Q: What surface of the target does the binder cover?

A: The target is a putative amidophosphoribosyltransferase from Lewinellaceae, possibly just one domain of it. The binder, a nanobody, covers a patch made mostly of strands and loops, with both hydrophobic and charged side chains. Every structure and outcome here is computed, and none is measured.

Q: Here is the target: MEVKIACPKCDWEPDGHKHWICDNCSTVFDTFETTGICPSCKKQFKDTECISCTKLSPHLDWYRNLDDWLMEQLAKIRERILADTE

And here is the starting nanobody: QWQLVESGGGLVQAGGSLRLSCTASGFTFSLVNMGWYRQTAGNEREWVALIDSDGNTDYADSVKGRFTISRDNAKNTVYLQMNSLKPEDTAVYYCTAYEPSGDSVRPYYWGQGTPVTVSS

The two are predicted to dock like this:
């Protein structure tokens, strides 16, 4: 299962370009490369505006299959730990 | 939706001065931060100056003491006064705008740019 990044409202997929600006230090960055963190001043943003539909969404909502992926990773960790304790 | 139009670029001799203007529409000008970037061919855009909605300014080290950013909220216009110009200042200059938005990260917007050439 792969995590997919797309706008929750219009399905626009980030293209790897630096479209966003930090309002604290004016650094231009790709917020999906840094998971919502300004690479210069380290400010964490909670919401991200889509360049295609101009709507705000919680940054976490852009990551599709995240819950399923996390559950899969936790199951793998659990298997390793339980196997080692026998 | 947002529209930014730069003007005032041209050819000037080294040591000369130029004033760039950027007129903005499609948002409440008094609430946004404005700035200038510049770009030479084959390079990424370089930040030059910022003026926030309260009028506080900041500059890149390469232009401090030579460039002054200002805004006229009544005219929806930001200016860049460029003095003591050097050939290294040759670039296309872009006006930018963005809203300060707390915990939300927003796209920035540019105009089409105004070319500045500084001859030696």
């Amino acid at each position: 299962m792969e995590v997919k990044i797309a706008c929750p409202k219009c399905d626009w997929e980030p293209d790897g370009h630096k479209h966003w600006i930090c309002d604290n230090c004016s650094t231009v960055f790709d917020t999906f490369e840094t998971t919502g963190i300004c690479p210069s001043c380290k400010k964490q943003f909670k919401d991200t505006e889509c360049i295609s539909c101009t709507k705000l969404s919680p940054h976490l909502d852009w990551y599709r299959n995240l819950d399923d992926w996390l559950m899969e990773q936790l199951a793998k960790i659990r298997e390793r730990i339980l196997a080692d304790t026998e | 939706q947002w529209q930014l139009v730069e003007s005032g670029g041209g050819l000037v001799q080294a040591g000369g001065s130029l004033r760039l203007s950027c007129t903005a529409s499609g948002f409440t000008f008094s609430l946004v931060n404005m700035g200038w970037y510049r770009q030479t061919a084959g390079n990424e855009r370089e930040w030059v100056a910022l003026i926030d909605s309260d009028g506080n300014t900041d500059y890149a080290d390469s232009v401090k003491g030579r460039f002054t950013i200002s805004r006229d909220n009544a005219k929806n216009t930001v200016y860049l006064q460029m003095n003591s110009l050097k050939p290294e200042d040759t670039a296309v200059y872009y006006c930018t705008a963005y809203e300060p938005s707390g915990d939300s990260v927003r796209p920035y917007y540019w105009g089409q740019g105004t070319p500045v050439t500084v001859s030696s």

Numbering runs sequentially along each chain, and each variant is made from and compared with the template, the best design so far. What does S104G in the binder's CDR3 loop do?

A: Predicted affinity falls. S104 rests against target L56, and with glycine the model cannot place the binder reliably. The lost contact or a more flexible backbone may be responsible.

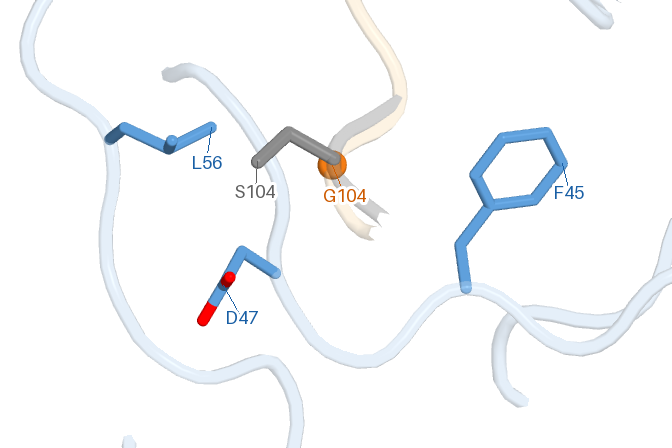
S104G is shown near target F45, D47 and L56, with the old side chain gray, the new one orange and target residues blue. Here and below, any dashes link polar atoms that lie close in one sampled model; only those that persist from model to model count as bonds in the text.

Q: What about V105E with R106M, also in CDR3?

A: This variant is less likely to bind, by the model. V105 sits among target W20, F29, T31, F45 and T48, while R106 forms a salt bridge with target E49. No dependable structure emerges, but burying a charge in that largely hydrophobic pocket and removing the bridge could both cost something.

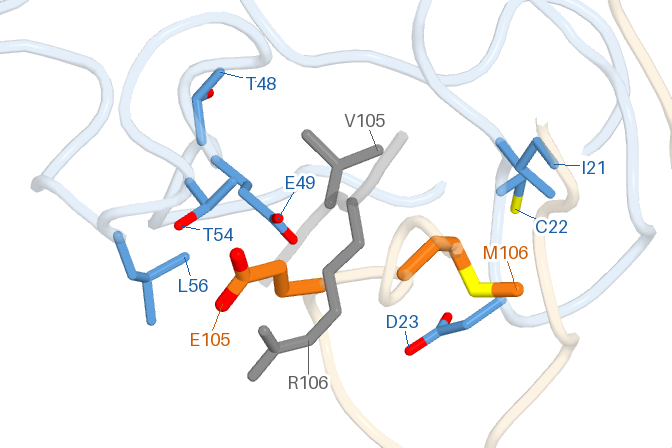
V105E and R106M are shown with target I21, T48, E49 and L56.

Q: And the CDR3 pair Y98M and V105K?

A: Predicted affinity falls. Y98 lies against target I21 and D23 and hydrogen-bonds to target S26. Methionine lacks its hydroxyl, and lysine brings a charge to the valine's pocket. Either could matter, though the new contacts are uncertain.

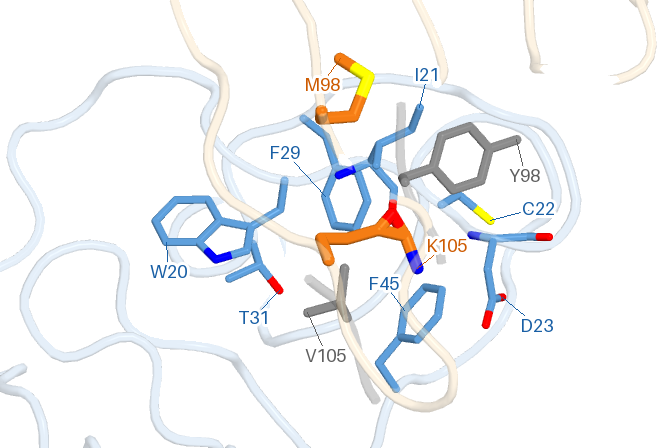
Y98M and V105K appear with target W20, I21, D23, F29 and F45.

Q: How does P100A with V105M fare, in the same loop?

A: By the model, it is less likely to bind. P100 only grazes target D23, whereas V105 is well enclosed. Methionine may be too long for that pocket, but the variant has no trustworthy placement, and losing proline's rigidity could also count.

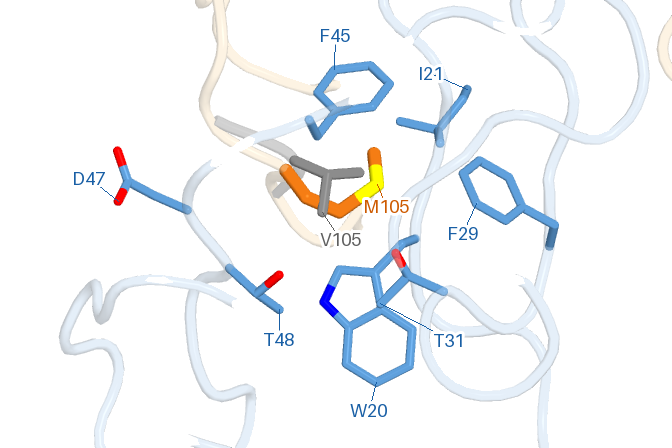
V105M is shown among target W20, F29, T31, F45 and T48.

Q: What happens with two CDR3 alanines, D103A and P107A?

A: Predicted affinity falls. D103 has a salt bridge to target K46 and backbone hydrogen bonds with K46 and D47, and P107 nestles against target W20, E49 and I51. The new arrangement is unresolved, but the lost charge and the smaller packing surface are both plausible causes.

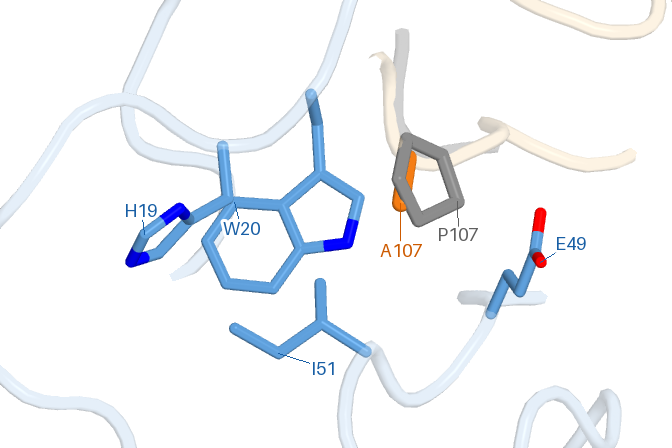
P107A is drawn beside target H19, W20, E49 and I51.

Q: What about L50N in CDR2 together with S104V?

A: Predicted affinity holds about level, so the starting design remains the template. L50 hardly reaches target S26, while asparagine hydrogen-bonds to it. V104 keeps the serine's contact with target L56 and adds target D47. These extra contacts bring no evident net benefit.

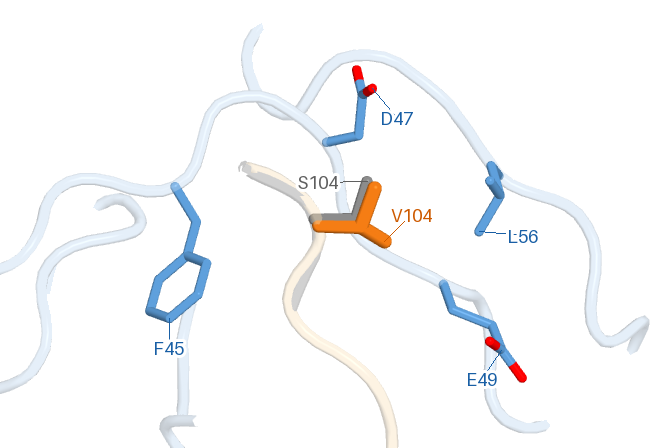
S104V is shown with target F45, D47, E49 and L56.

Q: And S104G combined with Y108V in CDR3?

A: Predicted affinity rises, and this variant becomes the template. Y108 spreads over target H19, W20, I21 and V28. Valine keeps I21, V28 and the backbone hydrogen bond to H19, and binder framework residue W110 now meets target V28 too. G104 only skims target F45, D47 and L56, and binder D103 loses its salt bridge. Since S104G alone is unfavorable, the gain points to Y108V, at least alongside glycine. A compact side chain may let the binder settle closer.

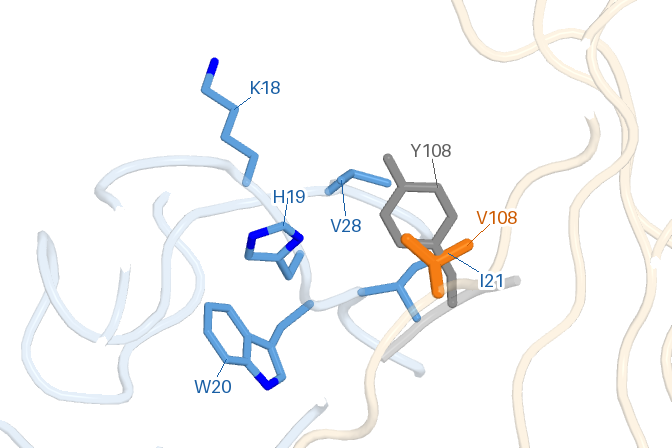
Y108V appears beside target H19, W20, I21 and V28.

Q: What does R106E do on this template?

A: Predicted affinity falls sharply. R106 lies along target E49, pairs with its charge and shares a backbone hydrogen bond with target I21. The variant cannot be placed with confidence, but glutamate would presumably turn attraction to E49 into repulsion.

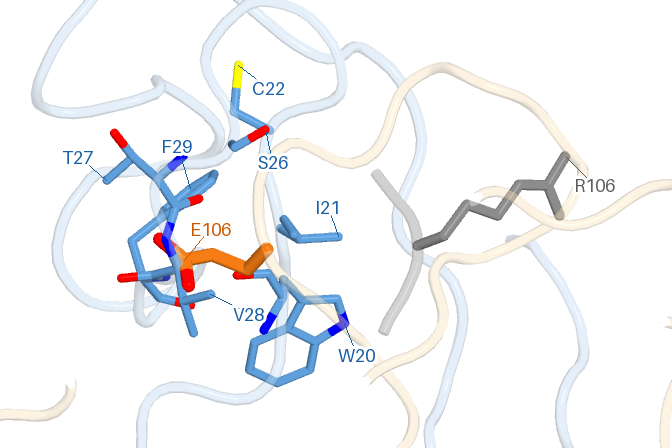
R106E is laid onto the earlier design's pose, with target W20, I21, S26 and V28.

Q: How about Y98D with V108W?

A: The variant is far less likely to bind, by the model. In the template, Y98 touches target I21 and D23, and V108 touches target I21 and V28. Aspartate would put a negative charge near D23, and tryptophan may crowd a site where valine fits. With no reliable structure, both explanations are tentative.

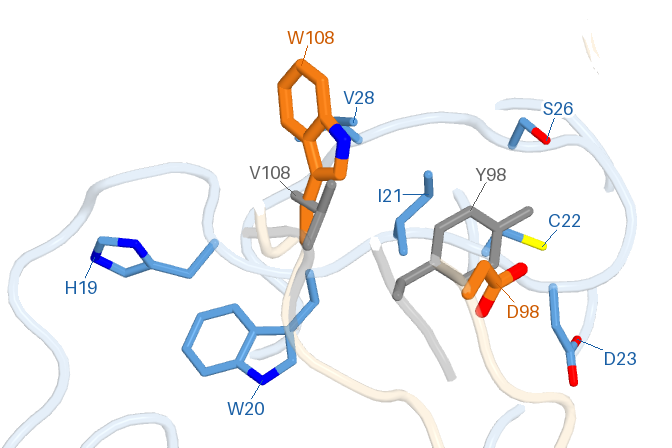
Y98D and V108W are shown with target H19, I21, D23 and V28.

Q: And V108Q alone?

A: Predicted affinity falls. Glutamine keeps the backbone bond to target H19 and the contact with I21, but loses V28. In the binder's framework, Y37 lets go of target S26 and V28, and E44 loses its salt bridge to target K18. New contacts from binder Y98, P100 and Y109 to target S26, D23 and E49, respectively, apparently do not compensate.

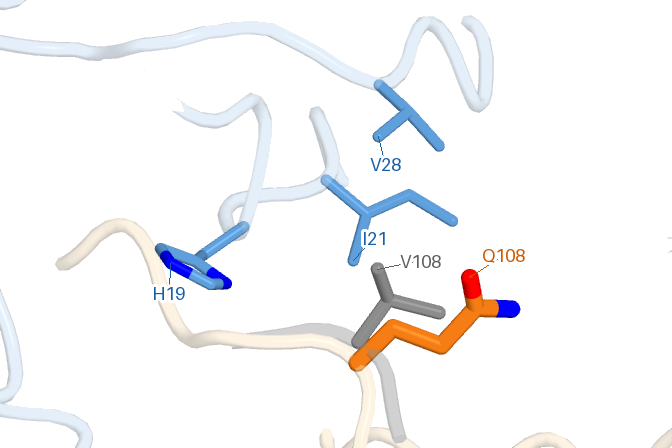
V108Q is drawn with target H19, I21 and V28.

Q: What comes of the neighboring CDR3 edits Y98H and E99R?

A: Predicted affinity rises greatly, and both edits enter the template. E99 holds a negative charge close to target E49, whereas arginine forms a salt bridge with it. H98 keeps the tyrosine's contact with target I21 but not D23, and binder R106 gains contact with target L56. Turning repulsion into attraction is the likeliest explanation, although no variant separates the two edits.

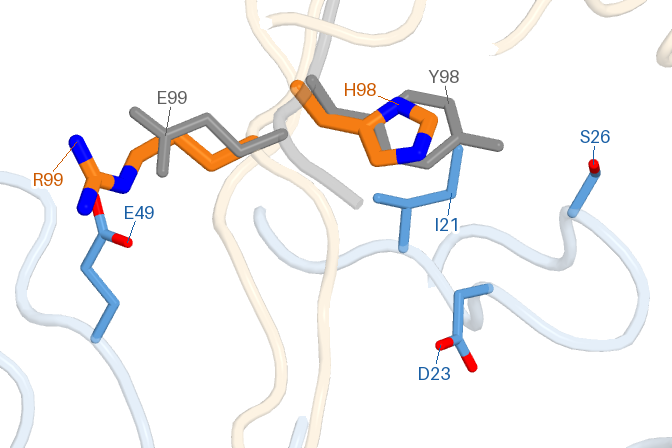
Y98H and E99R appear with target I21, D23, S26 and E49.

Q: What does P107V do?

A: The model makes it more likely to bind, so it becomes the template. Valine covers target W20, E49 and I51 as proline does, and adds a backbone hydrogen bond to E49. Proline has no backbone NH to donate, so valine probably gains by supplying one while preserving the packing. Alanine also has an NH, but offers less surface and appears only alongside D103A.

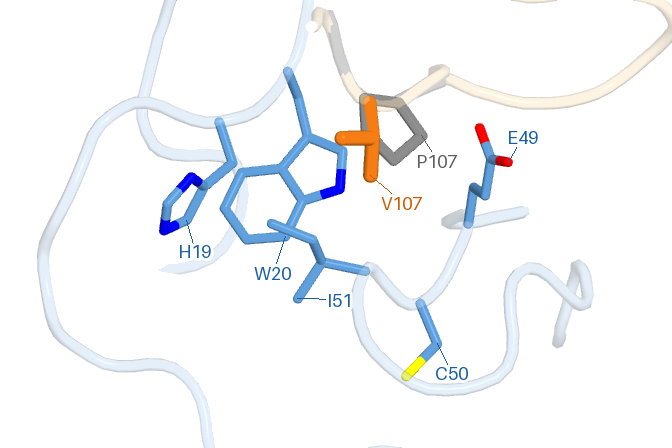
P107V is shown against target W20, E49 and I51.

Q: What about restoring tyrosine with H98Y, together with R106Y?

A: There is a large fall in predicted affinity. Position 98 touches target I21 with either side chain. Y106 retains the backbone bond to I21, but trades contact with target E49 and L56 for D23, and the salt bridge disappears. That suggests a cost at 106, though H98Y may contribute.

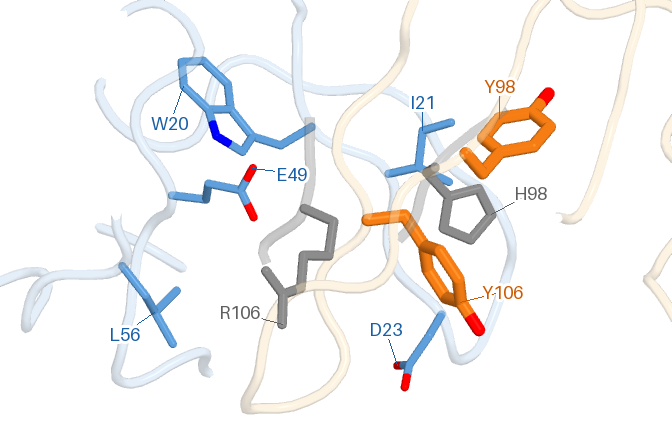
H98Y and R106Y are drawn with target I21, D23, E49 and L56.

Q: How does V108Q fare on the current template?

A: Predicted affinity falls here too. Glutamine again keeps the backbone bond to target H19 and the contact with I21 while losing V28. The same result in two backgrounds suggests that this hydrophobic spot suits valine better than a longer, polar side chain.

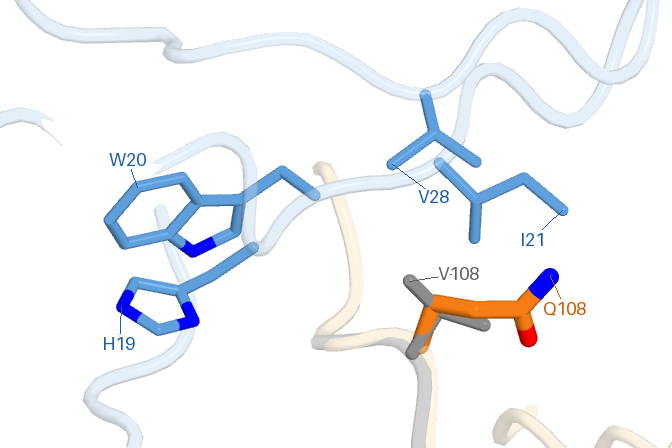
V108Q appears beside target H19, W20, I21 and V28.

Q: And G104K with R106Y?

A: This pair is less likely to bind, by the model. Lysine leans on target D47 and L56, which glycine scarcely reaches. Binder G102 and D103 gain contacts with target K43 and K46, respectively, while S101 loses its packing against target D23. This time Y106 stays against target E49 and L56 and keeps the backbone bond, but has no salt bridge. Packing alone may not replace arginine's charge, although the lysine's effect cannot be separated.

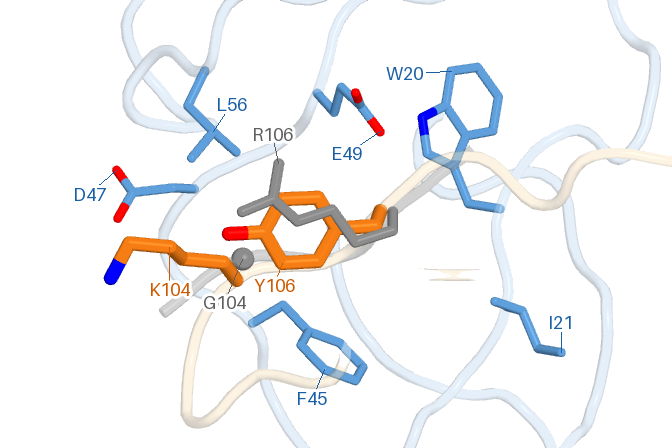
G104K and R106Y are shown with target I21, D47, E49 and L56.

Q: What about S101T in CDR3 with R106Q?

A: Predicted affinity falls. S101 sits against target D23 and hydrogen-bonds to it, whereas threonine only brushes it. Q106 keeps the backbone bond to target I21 but loses E49 and L56, salt bridge included. Either loss could explain the result.

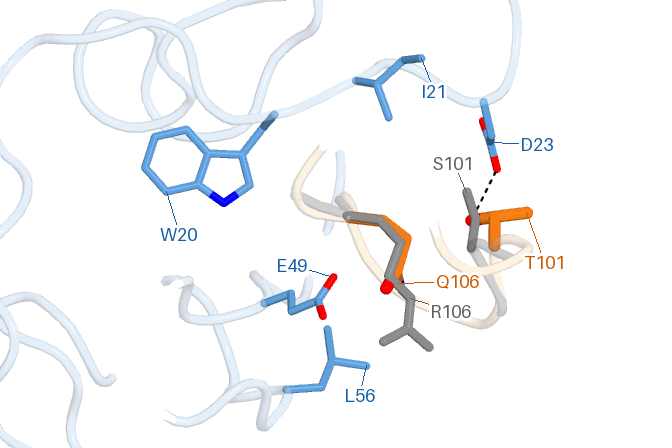
S101T and R106Q are drawn with target I21, D23, E49 and L56.

Q: Which design comes out best overall?

A: The template carrying Y98H, E99R, S104G, P107V and Y108V. Its predicted affinity is far above that of the start, and its interface is modelled with confidence.

Its sequence is: QWQLVESGGGLVQAGGSLRLSCTASGFTFSLVNMGWYRQTAGNEREWVALIDSDGNTDYADSVKGRFTISRDNAKNTVYLQMNSLKPEDTAVYYCTAHRPSGDGVRVVYWGQGTPVTVSS

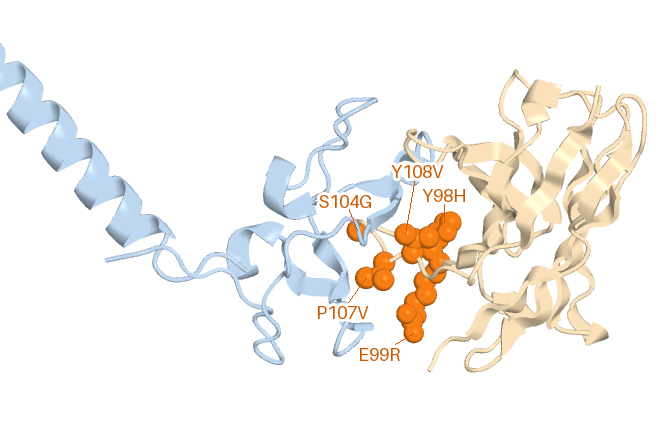
The whole final complex is shown with the target pale blue, the binder pale orange and the side chains that differ from the start as orange spheres.

Q: So what does this target want from a binder?

A: The predictions favor a CDR3 whose backbone hydrogen-bonds to target H19, I21, D47 and E49, with compact hydrophobic side chains along it. Binder V105 fills the pocket around target W20, F29 and F45, V107 covers target W20 and I51 with its backbone NH available, and V108 meets target I21 and V28.

They also favor positive charge around target E49, supplied by binder R99 and R106. Supporting contacts come from binder H98 on target I21, S101 on target D23, and framework Y37, E44, W47 and W110 around target K18, S26 and V28.

The clearest things to avoid, by the model, are an acid at binder position 106 and glutamine or tyrosine at 108. Paired edits also argue, less directly, against an acid at 98 or 99, charged or longer side chains at 105, neutral replacements for R106, and tryptophan at 108. G104 is carried along, but shows no predicted benefit of its own.